Client: My target is a STAS/SEC14 domain-containing protein from Pseudomonadota: MGHTVFLSDCGRFVGCRVHEDVTIERARRFTEDTVAFGKARRITLFLYDVRGARNIETVFHNYRFANEDMARLNVNRAGSVAVVTDPDDHSHDFVETAVRNAGYDVRMFGDYDSAVCWLLTRQRPALGAQQ

The starting nanobody is: EVQLVESGGGLVRAGGSLRLSCAASLRTSTFSIIGMGWFRQDPGKEREFVAAIRWSDGSISYPDSVKGRFTISKDNARNAVYLQMNNLKPEDTAVYYCAVLLFDRVSKTFPIYWGQGTQVTVSS

This is the structural model for those sequences.
Amino acid sequence: MGHTVFLSDCGRFVGCRVHEDVTIERARRFTEDTVAFGKARRITLFLYDVRGARNIETVFHNYRFANEDMARLNVNRAGSVAVVTDPDDHSHDFVETAVRNAGYDVRMFGDYDSAVCWLLTRQRPALGAQQ
Amino acid sequence: EVQLVESGGGLVRAGGSLRLSCAASLRTSTFSIIGMGWFRQDPGKEREFVAAIRWSDGSISYPDSVKGRFTISKDNARNAVYLQMNNLKPEDTAVYYCAVLLFDRVSKTFPIYWGQGTQVTVSS
Repeated sequence: MGHTVFLSDCGRFVGCRVHEDVTIERARRFTEDTVAFGKARRITLFLYDVRGARNIETVFHNYRFANEDMARLNVNRAGSVAVVTDPDDHSHDFVETAVRNAGYDVRMFGDYDSAVCWLLTRQRPALGAQQ
Repeated sequence: EVQLVESGGGLVRAGGSLRLSCAASLRTSTFSIIGMGWFRQDPGKEREFVAAIRWSDGSISYPDSVKGRFTISKDNARNAVYLQMNNLKPEDTAVYYCAVLLFDRVSKTFPIYWGQGTQVTVSS
């Protein structure tokens, strides 16, 4: 089993735990599954837990993923994505930078609780109504 | 502003070896190299990934079709990559292209530059 998609206990974000090292084909698959799960529930907050999984894909394919595949997979540009990594795992750094540069709201965290905390602050206020 | 110079292609018999070389000439100081690699293309087909190396940590990737036969290496001082191709098979016949992915600090973009390509032909 390569990944597990779940609804958070609080019901406010969709999570994806990735169980194997990341290639572009695996990333397309788990992103597609996770995005579809969130769309069915009208959820725009996502958490990808890649602890224990390294990004073994080329920088060229990660660049294409950020700039082409995410759009093809209907990743919501208005949504927010937290990525949980092991603190010493730098293999995901480039893809985060490329995804952010492509206009997506993404951030990496060294622990799950910090990622959840940040993700829940990203819930967009209604246009002007709450601020 | 960026030029890639490839060399090392040619004709070899199946089982033989070739070594490809590629050097990037960076005319401006605002570029930094994110990674370099090799792709190949048969006429009428899409360009296929062959090997890549990440500049920051030296991480290397290959598709299954070339693992154990091809080795990519880099020379930071020359902004160069090399592809050692061993145990070549007829299906390795293609035009091989060098590529560099850069970060441009001024534009905040990630441009990709491609070499002209070098023919590798493996006869039965």

Where does it sit?

Consultant: On a largely hydrophobic helical patch formed by the target's V59, F60, Y63 and F94, and on the loop leading into it. The nanobody contributes all three CDRs, plus framework residues F39 and F49. Numbering is sequential along each chain, not by an antibody scheme. Every structure and outcome here is a prediction, untested by experiment.

Client: What does L101->I do in CDR3?

Consultant: It underperforms the starting design in silico. Leucine nestles against the target's V59, F60, Y63 and F94, whereas the isoleucine variant has no reliable pose. Branching nearer the backbone may spoil that fit.

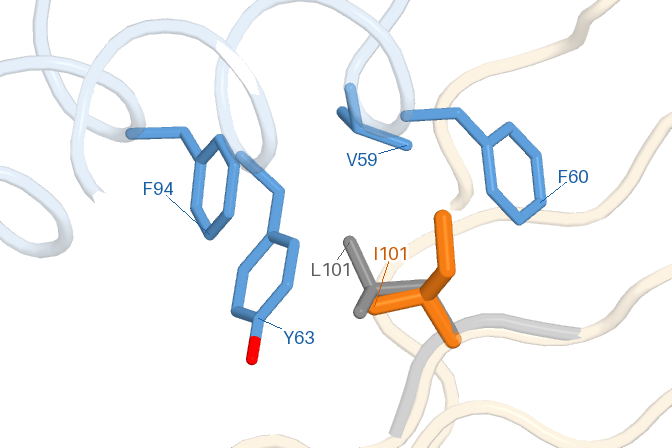
L101->I overlaid on the earlier pose, with the old side chain gray, the new one orange, and target V59, F60, Y63 and F94 blue. Throughout, dashed lines are the polar contacts of just the one model drawn; a bond that most other predictions lack is treated as absent in the text.

Client: And G37->S in CDR1?

Consultant: The modelled interaction gets weaker. Glycine only grazes the target's F60, and with serine the placement becomes uncertain. A polar side chain may be unwelcome beside that ring.

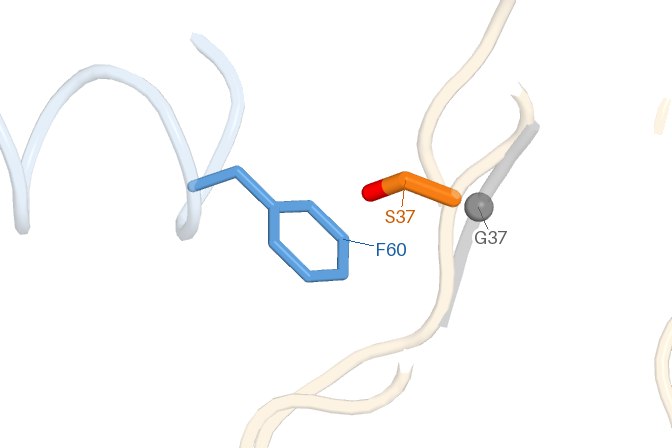
G37->S overlaid on the earlier pose, near target F60.

Client: What about A52->D in CDR2 with L101->H in CDR3?

Consultant: That variant is less likely to bind, by the model. Alanine rests on the target's T58 and F60, and leucine on the hydrophobic patch; after the changes, no dependable pose emerges. Burying polar groups is probably costly, but neither mutation can be singled out.

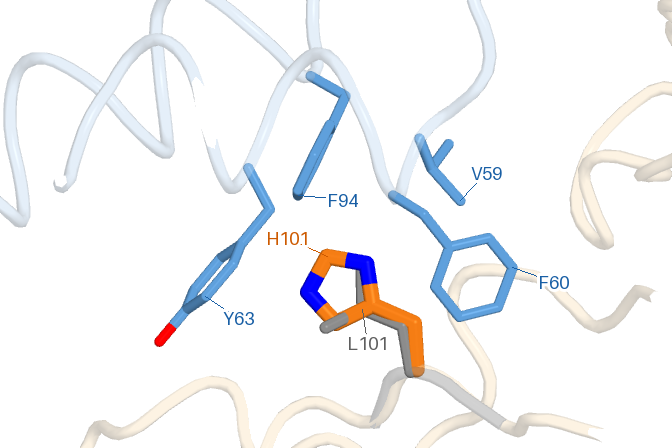
L101->H overlaid on the earlier pose, with target V59, F60, Y63 and F94.

Client: How does G35->T fare in CDR1?

Consultant: It is computed to be unfavorable. Glycine brushes the target's V59 and F60, and the threonine variant cannot be placed with confidence. There may be little room for a branched side chain.

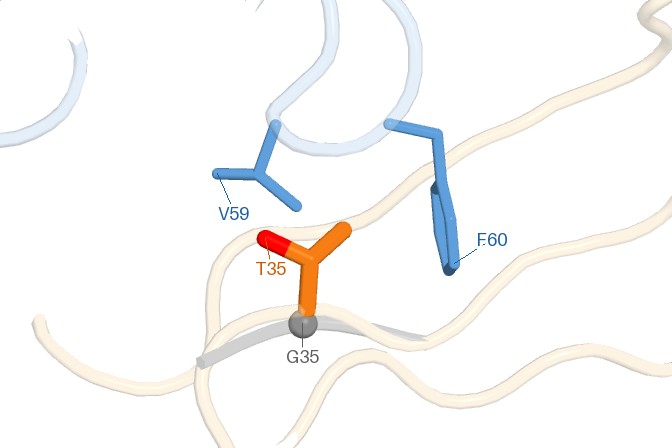
G35->T overlaid on the earlier pose, beside target V59 and F60.

Client: Does F110->Y in CDR3 matter?

Consultant: It performs about the same in silico, so the starting design stays. Phenylalanine lies against the target's Y63, F94 and N101, with its backbone hydrogen-bonded to Y63. The variant's pose is too uncertain to say what the added hydroxyl does.

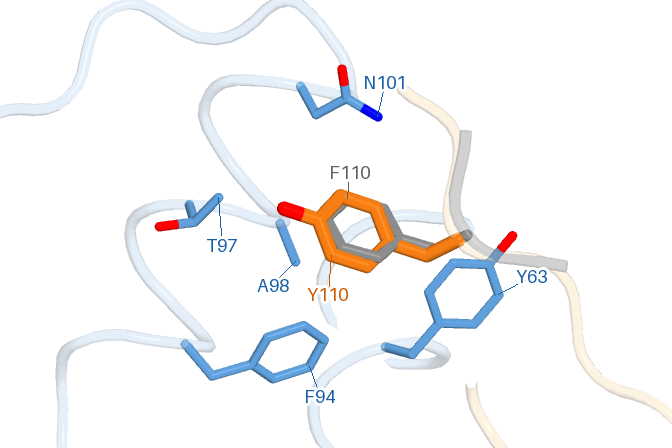
F110->Y overlaid on the earlier pose, among target Y63, F94, T97, A98 and N101.

Client: What happens with S61->R in CDR2?

Consultant: The modelled interaction gets much stronger, and this becomes the working design. Serine hardly reaches the target's I56 and T58. Arginine lies along the target's T23, E57 and T58 and forms a salt bridge with E57, so length and positive charge both seem useful. The nanobody's R54 also gains a hydrogen bond to the target's N55 backbone.

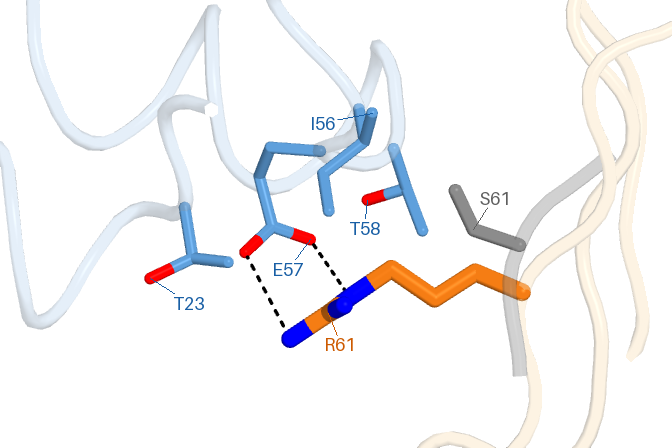
S61->R with target T23, I56, E57 and T58.

Client: And R54->N, also in CDR2?

Consultant: It is predicted to destabilize the complex considerably relative to the working design. The nanobody's arginine sits near the target's own R54, a like charge, but hydrogen-bonds to the target's N55 backbone and leans on V59. Asparagine still touches V59 and bonds to its backbone instead. Arginine's reach to N55 apparently matters more than any repulsion.

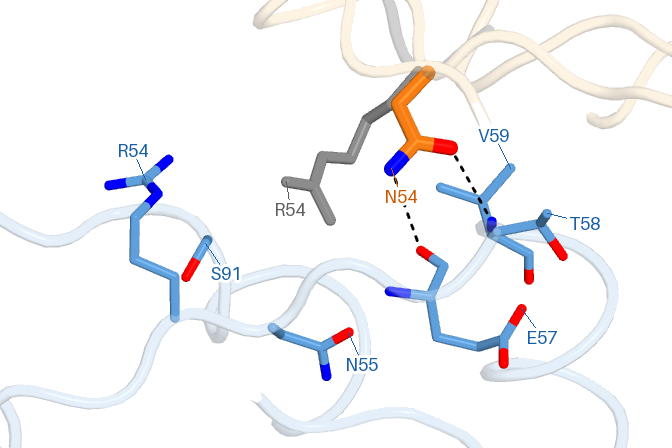
R54->N with target R54, N55, V59 and nearby residues.

Client: What does G37->E do in CDR1?

Consultant: It underperforms in silico. Where glycine skims the target's F60, glutamate presses on T58 and F60, hydrogen-bonding to T58 and the F60 backbone. The nanobody's I112 also picks up F60, but its F49 loses the target's H61 and its A52 loses F60. As with serine, a polar side chain here seems to disturb the fit, even with new bonds.

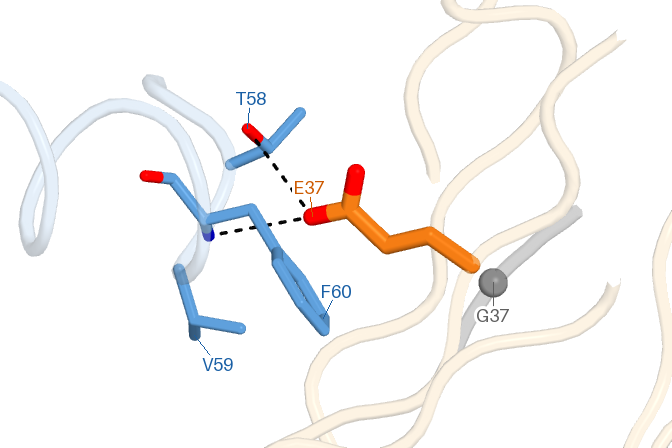
G37->E beside target T58, V59 and F60.

Client: How about I34->V in CDR1 with K108->N in CDR3?

Consultant: The modelled interaction is essentially unchanged, and neither is kept. Valine meets the target's V59 and F94 just as isoleucine does. Position 108 bonds to the target's N101 through its backbone, which asparagine preserves.

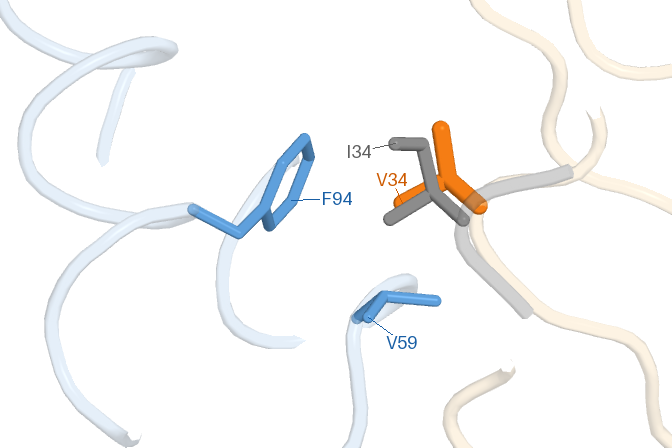
I34->V against target V59 and F94.

Client: And V100->L in CDR3?

Consultant: By the model, this variant is far less likely to bind. Both residues make only glancing contact with the target's F60, so the contacts don't explain it. Valine might help support the loop's shape.

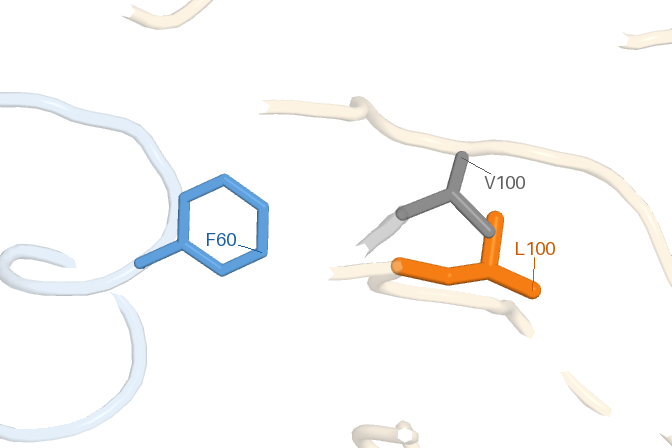
V100->L near target F60.

Client: What about T109->V in CDR3?

Consultant: It is computed to be unfavorable. Threonine lightly touches the target's N101, while valine makes no lasting target contact. The hydroxyl may suit this polar edge better than a methyl, though the evidence is thin.

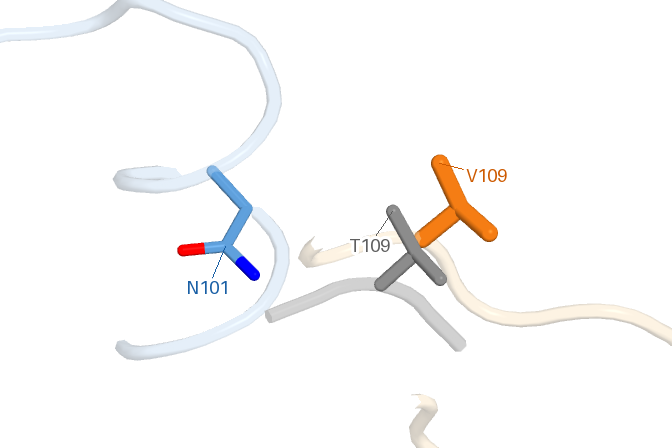
T109->V near target N101.

Client: How does F110->L fare in CDR3?

Consultant: It outperforms the working design in silico and replaces it. By now, phenylalanine contacts the target's Y63, F94, T97 and N101. Leucine keeps all of these and adds A98. With tyrosine making no difference earlier, the inference is that a smaller, nonaromatic side chain settles better against this helix.

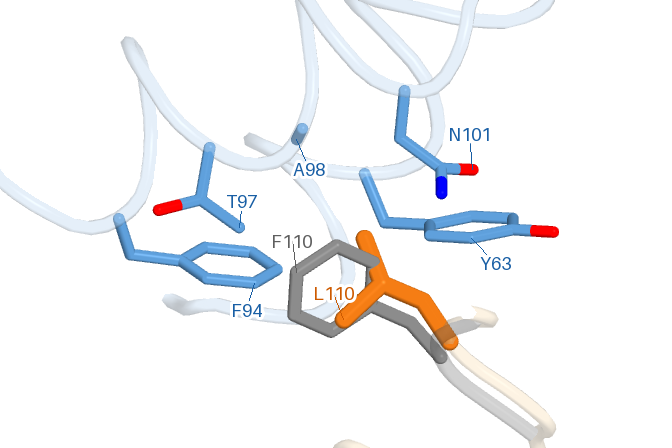
F110->L among target Y63, F94, T97, A98 and N101.

Client: And I112->T in CDR3?

Consultant: The modelled interaction gets much weaker. In the working design, isoleucine covers the target's F60 and Y63; threonine yields no trustworthy pose. A shorter, polar side chain presumably shields those rings poorly.

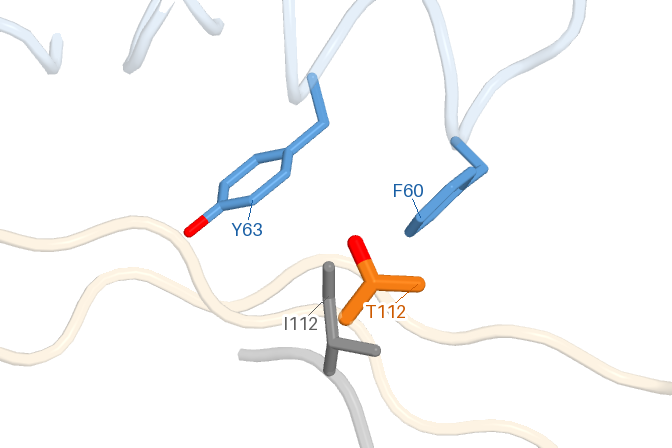
I112->T beside target F60 and Y63.

Client: What does K108->D do in CDR3?

Consultant: It is predicted to destabilize the complex greatly. Lysine's backbone bonds to the target's N101, whereas the aspartate variant has no clear placement. A backbone contact alone doesn't explain this. Since asparagine is tolerated alongside I34->V, the negative charge is a likelier problem than losing lysine.

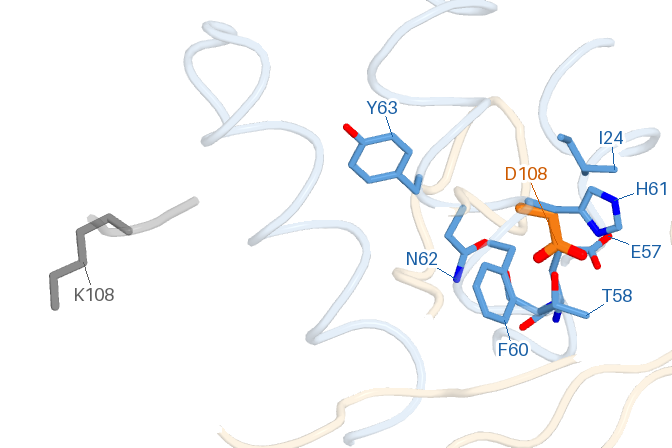
K108->D overlaid on the earlier pose, with target residues including E57, F60, H61 and Y63.

Client: What about F31->Y in CDR1 with S59->L in CDR2?

Consultant: The pair is predicted to stabilize the complex and is carried forward. Neither aromatic at position 31 touches the target consistently. Serine doesn't either, but leucine reaches the target's I56, and the nanobody's R61 gains a hydrogen bond to the I56 backbone. That hydrophobic pairing is a plausible cause, though neither mutation is assessed alone.

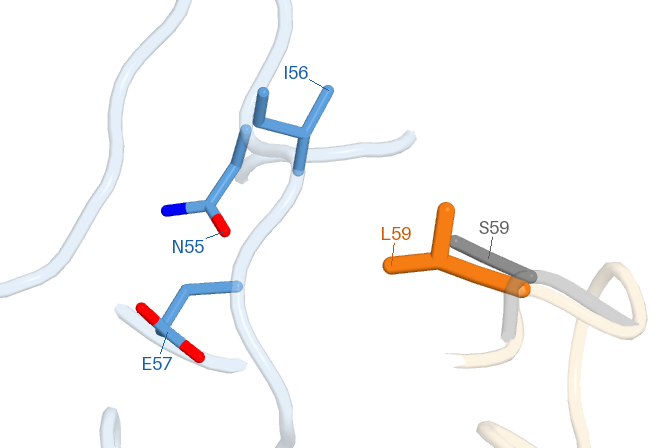
S59->L with target N55, I56 and E57.

Client: Which design comes out best overall?

Consultant: The one combining F31->Y, S59->L, S61->R and F110->L. It has a confidently modelled interface and is predicted to be far more likely to bind than the start. Its sequence is: EVQLVESGGGLVRAGGSLRLSCAASLRTSTYSIIGMGWFRQDPGKEREFVAAIRWSDGLIRYPDSVKGRFTISKDNARNAVYLQMNNLKPEDTAVYYCAVLLFDRVSKTLPIYWGQGTQVTVSS

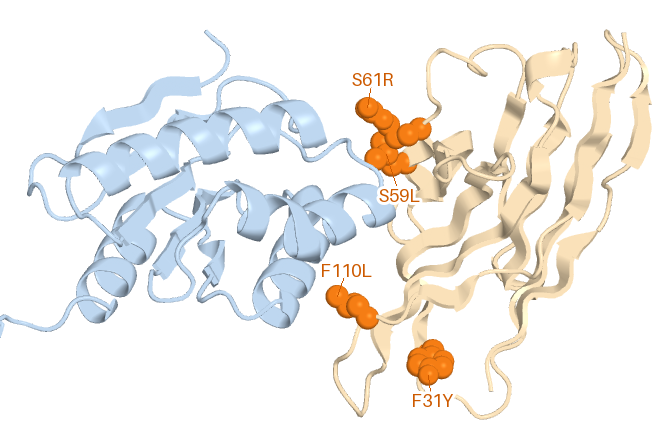
The whole final complex, with the target pale blue, the nanobody pale orange and side chains that differ from the start as orange spheres.

Client: So what does this target want from a binder?

Consultant: The predictions favor well-fitted hydrophobic side chains over the target's V59, F60, Y63 and F94: leucine at nanobody positions 101 and 110 and isoleucine at 112, supported by I34, F39, A52 and A99. Along the target's loop, they favor long, positive side chains, with nanobody R61 pairing with E57 and nanobody R54 reaching the N55 backbone. Leucine at 59 probably helps by covering the target's I56.

They also favor keeping the nanobody's G35, G37, V100 and T109. Avoid polar or charged side chains crowding the target's F60, aspartate at nanobody position 108, and the assumption that similar hydrophobic residues are interchangeable.